A phenylalanine on one strand of the target, the first in an unbroken run of them, lay beneath the CDR2 loop of a designed nanobody. The target was a DUF4406 domain-containing protein from Oscillospiraceae, possibly represented here by a single domain.

Target sequence: MQEKRTLYLAGKITGDPYYFTKFYNAQKKLEEGGFIVVNPALLPAEGFTWEAYMRMSGAMLAECAEVCFLPDWKESKGAKYEFGEAMAQNKPFFFFADWERTQEETGKYECTAEKTDKIAFQCFACGKINVFPATHADGNTCKYCGGGLKAIGYAKKTEGSRNAEK

Starting nanobody: DVQLQESGGGSVQAGGSLTLSCTASGLSYRGANMGWYRQAPGKERELIATILVSIETFYKDSVQGRFIITRDNTGDNTKSTVTLQMNRLKPEDTAVYYCNTYNLSLRRQTWGQGTRVTVSS

Structure prediction before any mutation:
């Protein structure tokens, strides 16, 4: 079982009219991935000075074990400041885009020789099967033990497992 | 399980250079962010350089421009090697240097045993 860890979410808020939805969607994906997410976009949209928002966000970042940066973080003065803080406080960090690429779809797949847009891998160490999109198949490790992976064929969803494309 | 083996530490005069190496066995380097931390006596361990799965690199201000982190992207998926080239070393760079991996899928950090670097004035 993976250990759950607290995670501060950093990205562009000021100047993005859709920042709330952007942060919320990222938060939900990260929570499905086992993180406990602290989302600064949930703070009131107004009522404080810039300095006060930065102090509140700074306390949130300081309490989290890790920091995740949304793709637009370099466009944000606040997120760039928070990157400097993560480095200064020696906090592990990662980019949301990198993490998202390591995520597989649900484990509702079977192996097939018929070409699909998913690749099945077998772990050299534990033998378990992992499935990743063909466009992001390289660079992954076994989600069960962290071992190396060997491509063994294609994967397709089993009957009744496909999302209704919502 | 991942095993990390560091090498390349030692003693050097100020202004000199050292190259640290870290090999991670049992883990694909393509699924992990890798990096170097250091710990001087009486201080907490500090992150000094990292190289992400996206190949982007980041450095603490105190080493920016002097240290270069690289990762060997050749070889099979069962090993990863990362190096830290340390140039124009200063006495304040004296510390035990630790290799670190962060597996994004597992959310697991793995640490090396450390290699000592001593810089004499």
């Amino acid at each position: 079982m993976q250990e759950k860890r607290t995670l501060y979410l950093a990205g562009k808020i000021t100047g993005d009219p859709y920042y709330f939805t952007k942060f919320y969607n990222a938060q939900k994906k990260l929570e499905e991935g086992g993180f406990i997410v602290v989302n600064p976009a949930l703070l009131p949209a107004e009522g404080f000075t810039w300095e006060a928002y930065m102090r509140m966000s700074g306390a949130m970042l300081a309490e989290c074990a890790e920091v995740c940066f949304l793709p637009d973080w370099k466009e944000s003065k606040g997120a760039k400041y928070e990157f400097g803080e993560a480095m200064a406080q020696n906090k592990p960090f990662f980019f949301f885009a990198d993490w998202e690429r390591t995520q597989e779809e649900t484990g509702k797949y079977e192996c097939t020789a018929e070409k699909t847009d998913k690749i099945a891998f077998q772990c050299f160490a534990c033998g378990k099967i992992n499935v990743f999109p063909a466009t992001h198949a390289d660079g992954n490790t076994c989600k069960y033990c962290g071992g190396g992976l060997k491509a063994i064929g294609y994967a397709k969803k089993t009957e009744g497992s496909r999302n209704a494309e919502k | 399980d991942v095993q990390l083996q560091e090498s390349g530490g030692g003693s050097v005069q100020a202004g000199g250079s050292l190259t640290l190496s870290c090999t991670a066995s049992g883990l694909s380097y393509r699924g992990a962010n890798m990096g170097w931390y250091r710990q001087a006596p009486g201080k907490e361990r500090e992150l000094i350089a990292t190289i992400l799965v996206s190949i982007e690199t980041f450095y603490k201000d105190s080493v920016q421009g002097r240290f270069i982190i690289t990762r060997d992207n050749t070889g099979d998926n069962t090993k990863s090697t990362v190096t830290l080239q340390m140039n124009r070393l200063k006495p304040e760079d004296t510390a035990v240097y630790y290799c670190n991996t962060y597996n994004l899928s597992l959310r697991r950090q793995t640490w090396g045993q450390g290699t000592r670097v001593t810089v004499s004035s």

The structures and binding effects below were computed estimates, which only experiments could confirm. Residues were numbered sequentially along each chain, without an antibody numbering scheme. Each candidate carried substitutions in the nanobody and was compared with the parent, the best design up to that point.

The first candidate, F58L, replaced a CDR2 ring that rested among the target's W73, F83, F93 and F95. It was predicted to bind much more weakly. No reliable binding mode emerged, perhaps because leucine lacked the broad, flat face that suited this aromatic cluster.

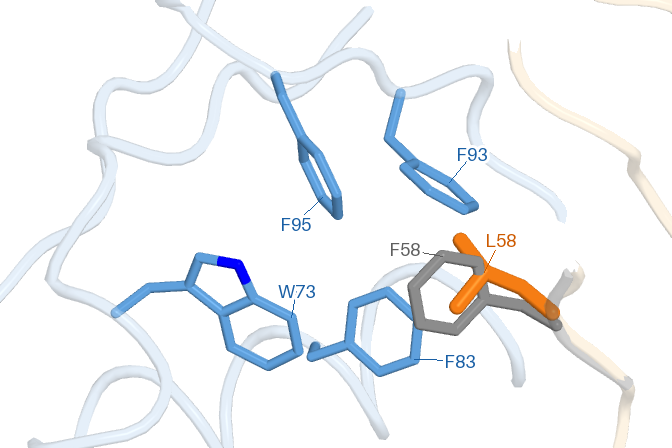
F58L laid onto the parent's pose near W73, F83, F93 and F95, with the old side chain gray, the new one orange and target residues blue. Only one of the repeated predictions is pictured each time, with dashes for its possible hydrogen bonds; a bond that most other predictions lack is treated as absent in the text.

S105D changed a CDR3 serine that hydrogen-bonded to the target's T102. Predicted affinity decreased sharply. The complex could not be modelled with confidence; a carboxylate, costly to strip of water, may have been a poor replacement for the small neutral hydroxyl.

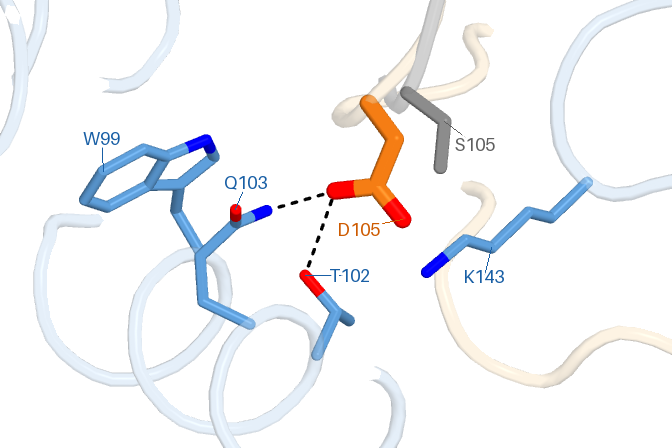
S105D with the target's W99, T102, Q103 and K143.

S28G+F58L removed the same aromatic ring, together with a CDR1 serine that grazed the target's G139, N140 and T141. This candidate was expected to bind far more weakly. Its placement was again uncertain, and since F58L alone had done as much, little could be learned about S28G.

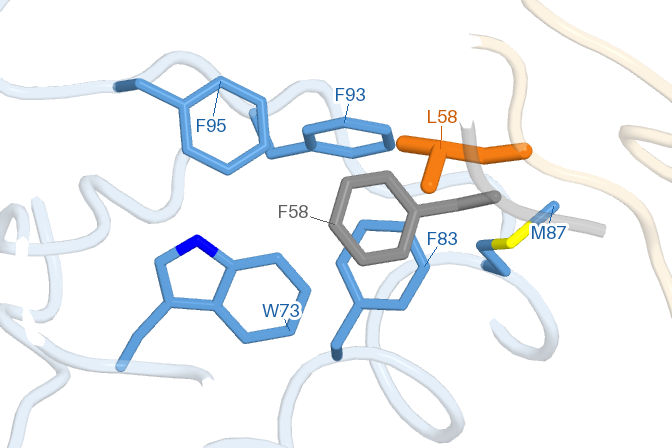
F58L with the target's W73, F83, M87, F93 and F95.

In CDR3, R107I replaced an arginine that hydrogen-bonded to the target's backbone at E3 and G34 and lay against G34 and F35. Predicted affinity increased, and the candidate became the parent. Isoleucine kept the F35 contact, although the nanobody's L104 left target W99 and its S105 lost the bond to T102. A shorter, uncharged side chain may have sat more easily beside F35 and the positive R5 of the target.

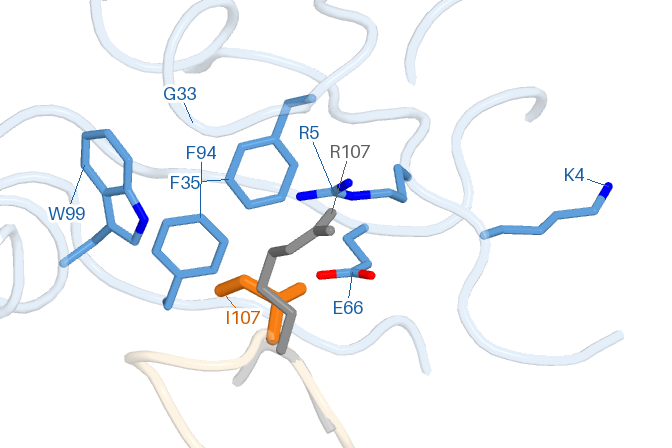
R107I with the target's R5, G33, F35, E66 and W99.

F58W+Y59W enlarged both the ring in the aromatic cluster and its neighbor, which only brushed the target's M87. The pair was predicted to bind much more weakly. No dependable pose was found. The cluster may have had no room for an indole, but either substitution could have been responsible.

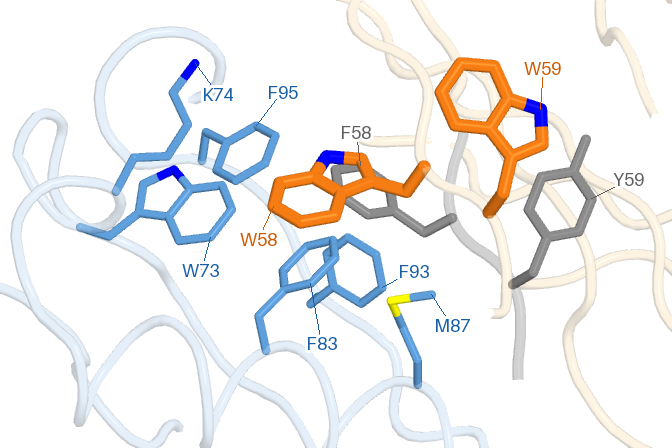
F58W+Y59W with the target's W73, F83, M87, F93 and F95.

V53R altered a CDR2 valine that leaned on the target's D98. A large decrease in predicted affinity followed. The arginine ended up near the target's R101, suggesting charge repulsion. The nanobody shifted, its L52 losing target F93 and its L106 losing Y144.

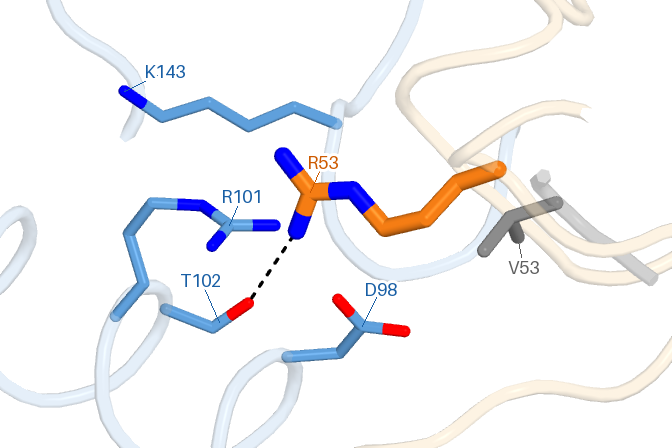
V53R with the target's D98, R101, T102 and K143.

E56D shortened the CDR2 glutamate that formed a salt bridge with the target's K74. The candidate was predicted to bind more weakly. In a shifted pose, aspartate merely skimmed target F95, and the L106 contact with Y144 went too. The charge was unchanged, so the missing methylene probably left it short of the lysine.

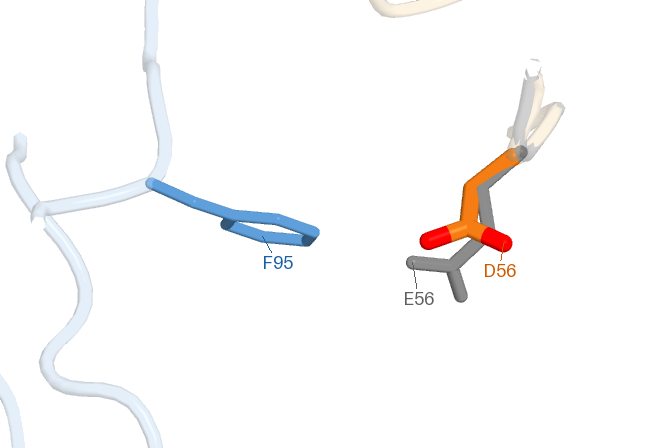
E56D near the target's F95, with the old binder laid onto the new pose.

L52S+L104H exchanged two leucines, the first lying on the target's F93 and F95, the second on F94 and D98. Predicted affinity decreased steeply. Serine retained only F95 and histidine only F94, while the nanobody moved and again let go of target Y144. Lost nonpolar surface was a plausible cause, though the two effects could not be separated.

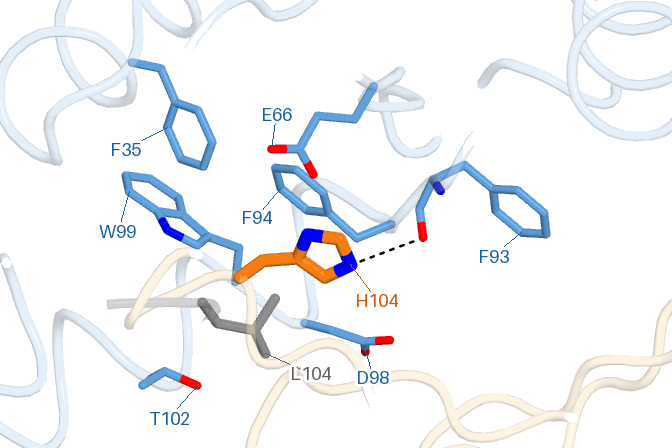
L104H with the target's F35, F94, D98, W99 and T102.

L27K placed a charge in CDR1, where leucine made only glancing contact with the target's T141. Binding was predicted to be weaker. Lysine reached the target's A125 and G146, and L106 parted from Y144. The new contacts offered no charged partner, which may have made them a poor exchange.

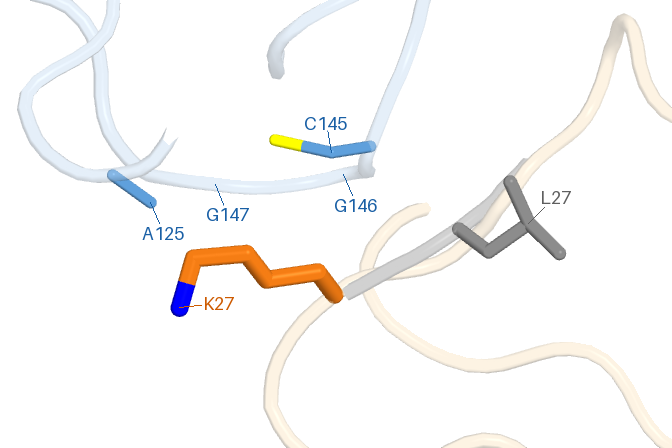
L27K near the target's A125, C145 and G146, with the old binder laid onto the new pose.

R30S+I107Y changed a CDR1 arginine at the fringe of the target's N140 and the isoleucine on F35. The result was predicted to bind far more weakly. Serine found no lasting partner, and tyrosine lay against target R5 and F35. The shifted nanobody lost Y144 but gained hydrogen bonds from its N33 to the F93 backbone and from its S54 to D98. These contacts did not explain the decline, and neither substitution was tested alone.

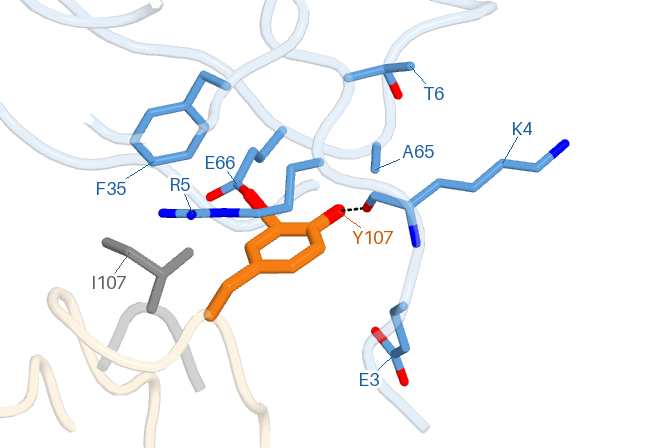
I107Y with the target's E3, R5, F35 and E66.

T50N replaced a CDR2 threonine resting on the target's F93. Predicted affinity was essentially unchanged, and the parent was kept. Asparagine made the same contact, suggesting that either small polar side chain could serve.

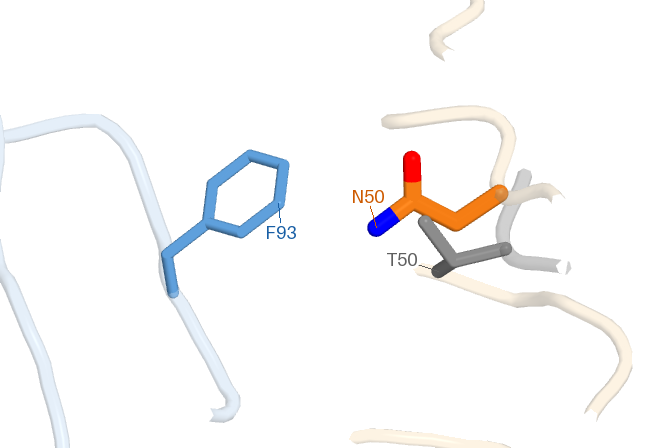
T50N with the target's F93.

L52W+N103H enlarged the leucine on the target's F93 and F95 and a CDR3 asparagine that by now scarcely reached T141. Predicted affinity decreased greatly. No convincing complex formed in the model. Crowding by tryptophan was possible, but a role for histidine could not be excluded.

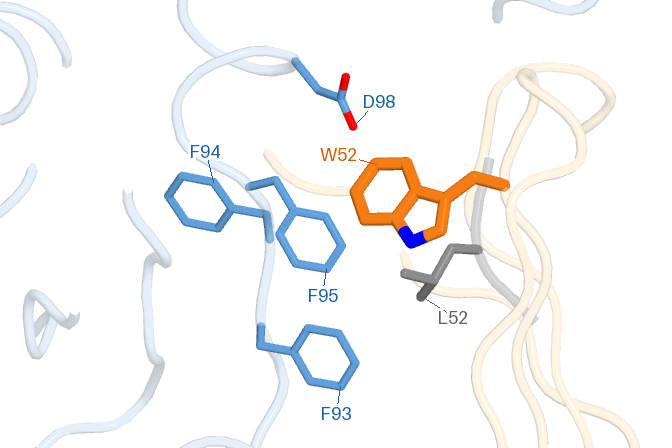
L52W with the target's F93, F94, F95 and D98.

N103I changed that same lightly engaged asparagine on its own. The candidate was predicted to bind more tightly and became the parent. Isoleucine made no persistent contact with the target, so the contacts did not explain the gain; an effect on the loop's shape was conceivable. L106 left target Y144 here too, so that loss need not have caused the earlier declines.

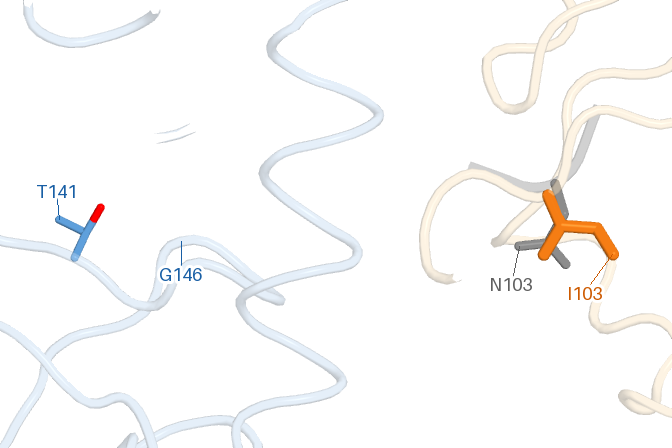
N103I with the target's T141 and G146.

G31E+E56D combined a substitution at a CDR1 glycine, then without a stable partner, with shortening of the glutamate paired to the target's K74. Predicted affinity decreased. The new E31 stayed clear of the target, and D56 lay on its F95 without the salt bridge, consistent with the result for E56D alone.

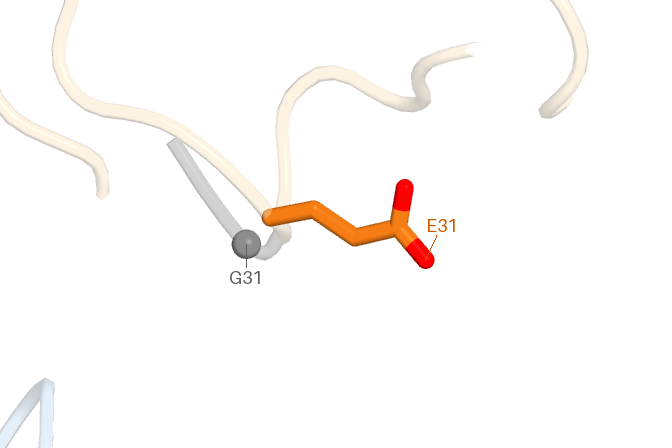
G31E with the old binder laid onto the new pose and no target residue close enough to draw.

G31Y put an aromatic ring at the same unengaged glycine. The candidate was predicted to bind about as tightly as the parent, which stayed in place. In a shifted pose, tyrosine lay along the target's helix at T102 and T106 and hydrogen-bonded to E105. The nanobody's R30 formed a salt bridge with E105 but also approached the positive R101, so gains and costs may have cancelled.

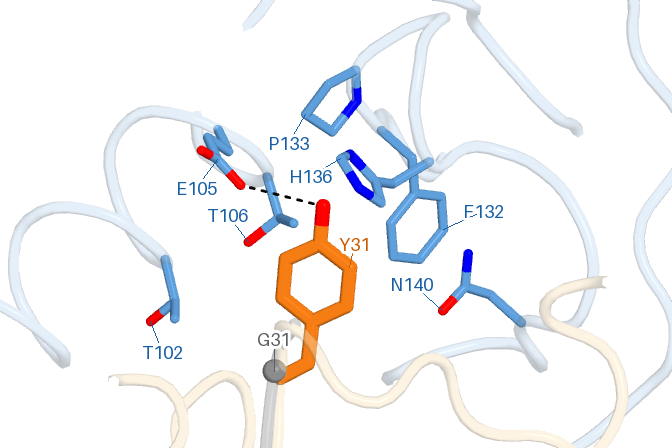
G31Y near the target's T102, E105 and T106, with the old binder laid onto the new pose.

G31Y+I107N paired that tyrosine with replacement of the isoleucine, which contacted the target's R5 and F35 and bonded to R5 through its backbone. Predicted affinity increased, making this the parent. Asparagine kept the backbone bond and the F35 contact, and added hydrogen bonds to target W99 and the G33 backbone. Y31 settled against target T102, E105, T106 and K143. As the pose shifted, the backbones of the nanobody's R30 and L104 bonded to R101 and Q103 respectively, its E46 met N90, and its F58 left W73. Since G31Y alone had been neutral, the compact amide probably supplied the gain, though it might have needed the tyrosine.

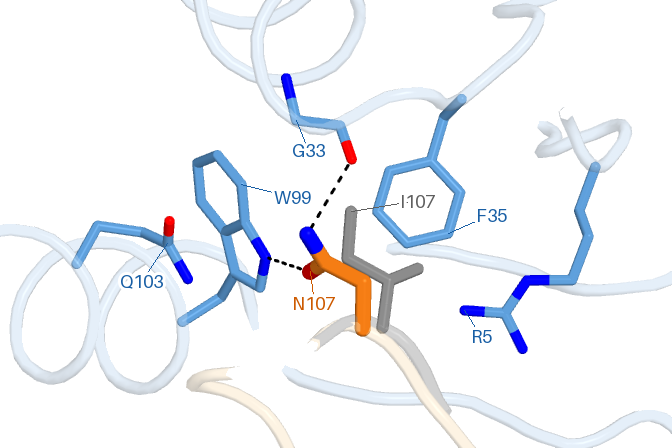
I107N near the target's R5, G33, F35 and W99, with the old binder laid onto the new pose.

L104Y enlarged the leucine nestled among the target's F94, D98, W99 and T102. It was predicted to bind much more weakly. Tyrosine kept those neighbors and the backbone bond to Q103, and F58 regained target W73. However, the nanobody's Y102 lost its hydrogen bond to R5 and its contact with P92, and E46 withdrew from N90. The larger ring may have pushed the surrounding interface out of register.

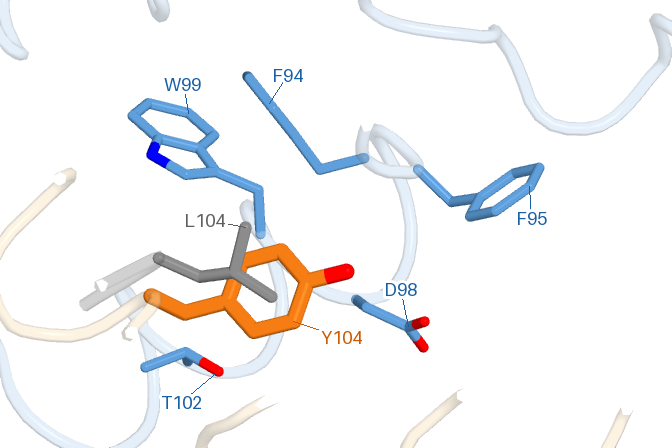
L104Y with the target's F94, D98, W99 and T102.

The best design overall was therefore the G31Y+I107N candidate, which differed from the start by G31Y+N103I+R107N. It had a confidently modelled interface and was predicted to bind much more tightly than the starting nanobody.

Final nanobody: DVQLQESGGGSVQAGGSLTLSCTASGLSYRYANMGWYRQAPGKERELIATILVSIETFYKDSVQGRFIITRDNTGDNTKSTVTLQMNRLKPEDTAVYYCNTYILSLNRQTWGQGTRVTVSS

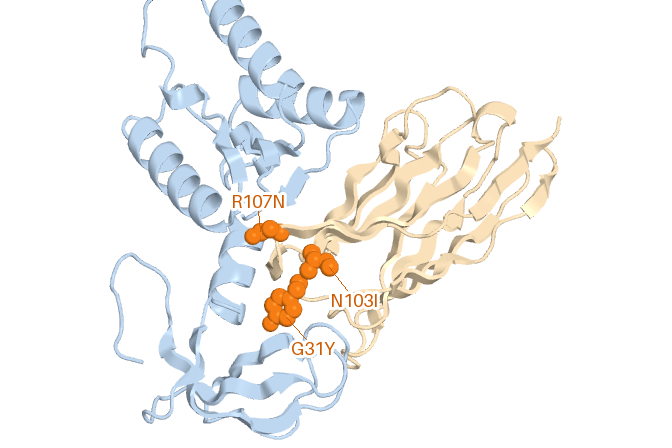
The final complex, with the target pale blue, the nanobody pale orange and the side chains that differ from the start as orange spheres.

The predictions favored a closely fitted nonpolar core on the target's phenylalanines: the nanobody's F58 against F83, F93 and F95, its L52 beside that ring, and its L104 against F94 and W99. Around this core, they favored glutamate at nanobody position 56, long enough to reach K74, and a compact neutral residue at 107, best of all asparagine alongside tyrosine at 31. Isoleucine was preferred at 103, while 50 accepted threonine or asparagine. The nanobody's L47 and K60 on target M87 and N90, and its Y102 on R5 and E66, also carried the modelled interface but were never varied. The predictions disfavored leucine at 58, tyrosine at 104, aspartate at 56 or 105, lysine at 27, and arginine at 53 near the target's R101. Changes to L52 also fared poorly, though they were tried only in pairs.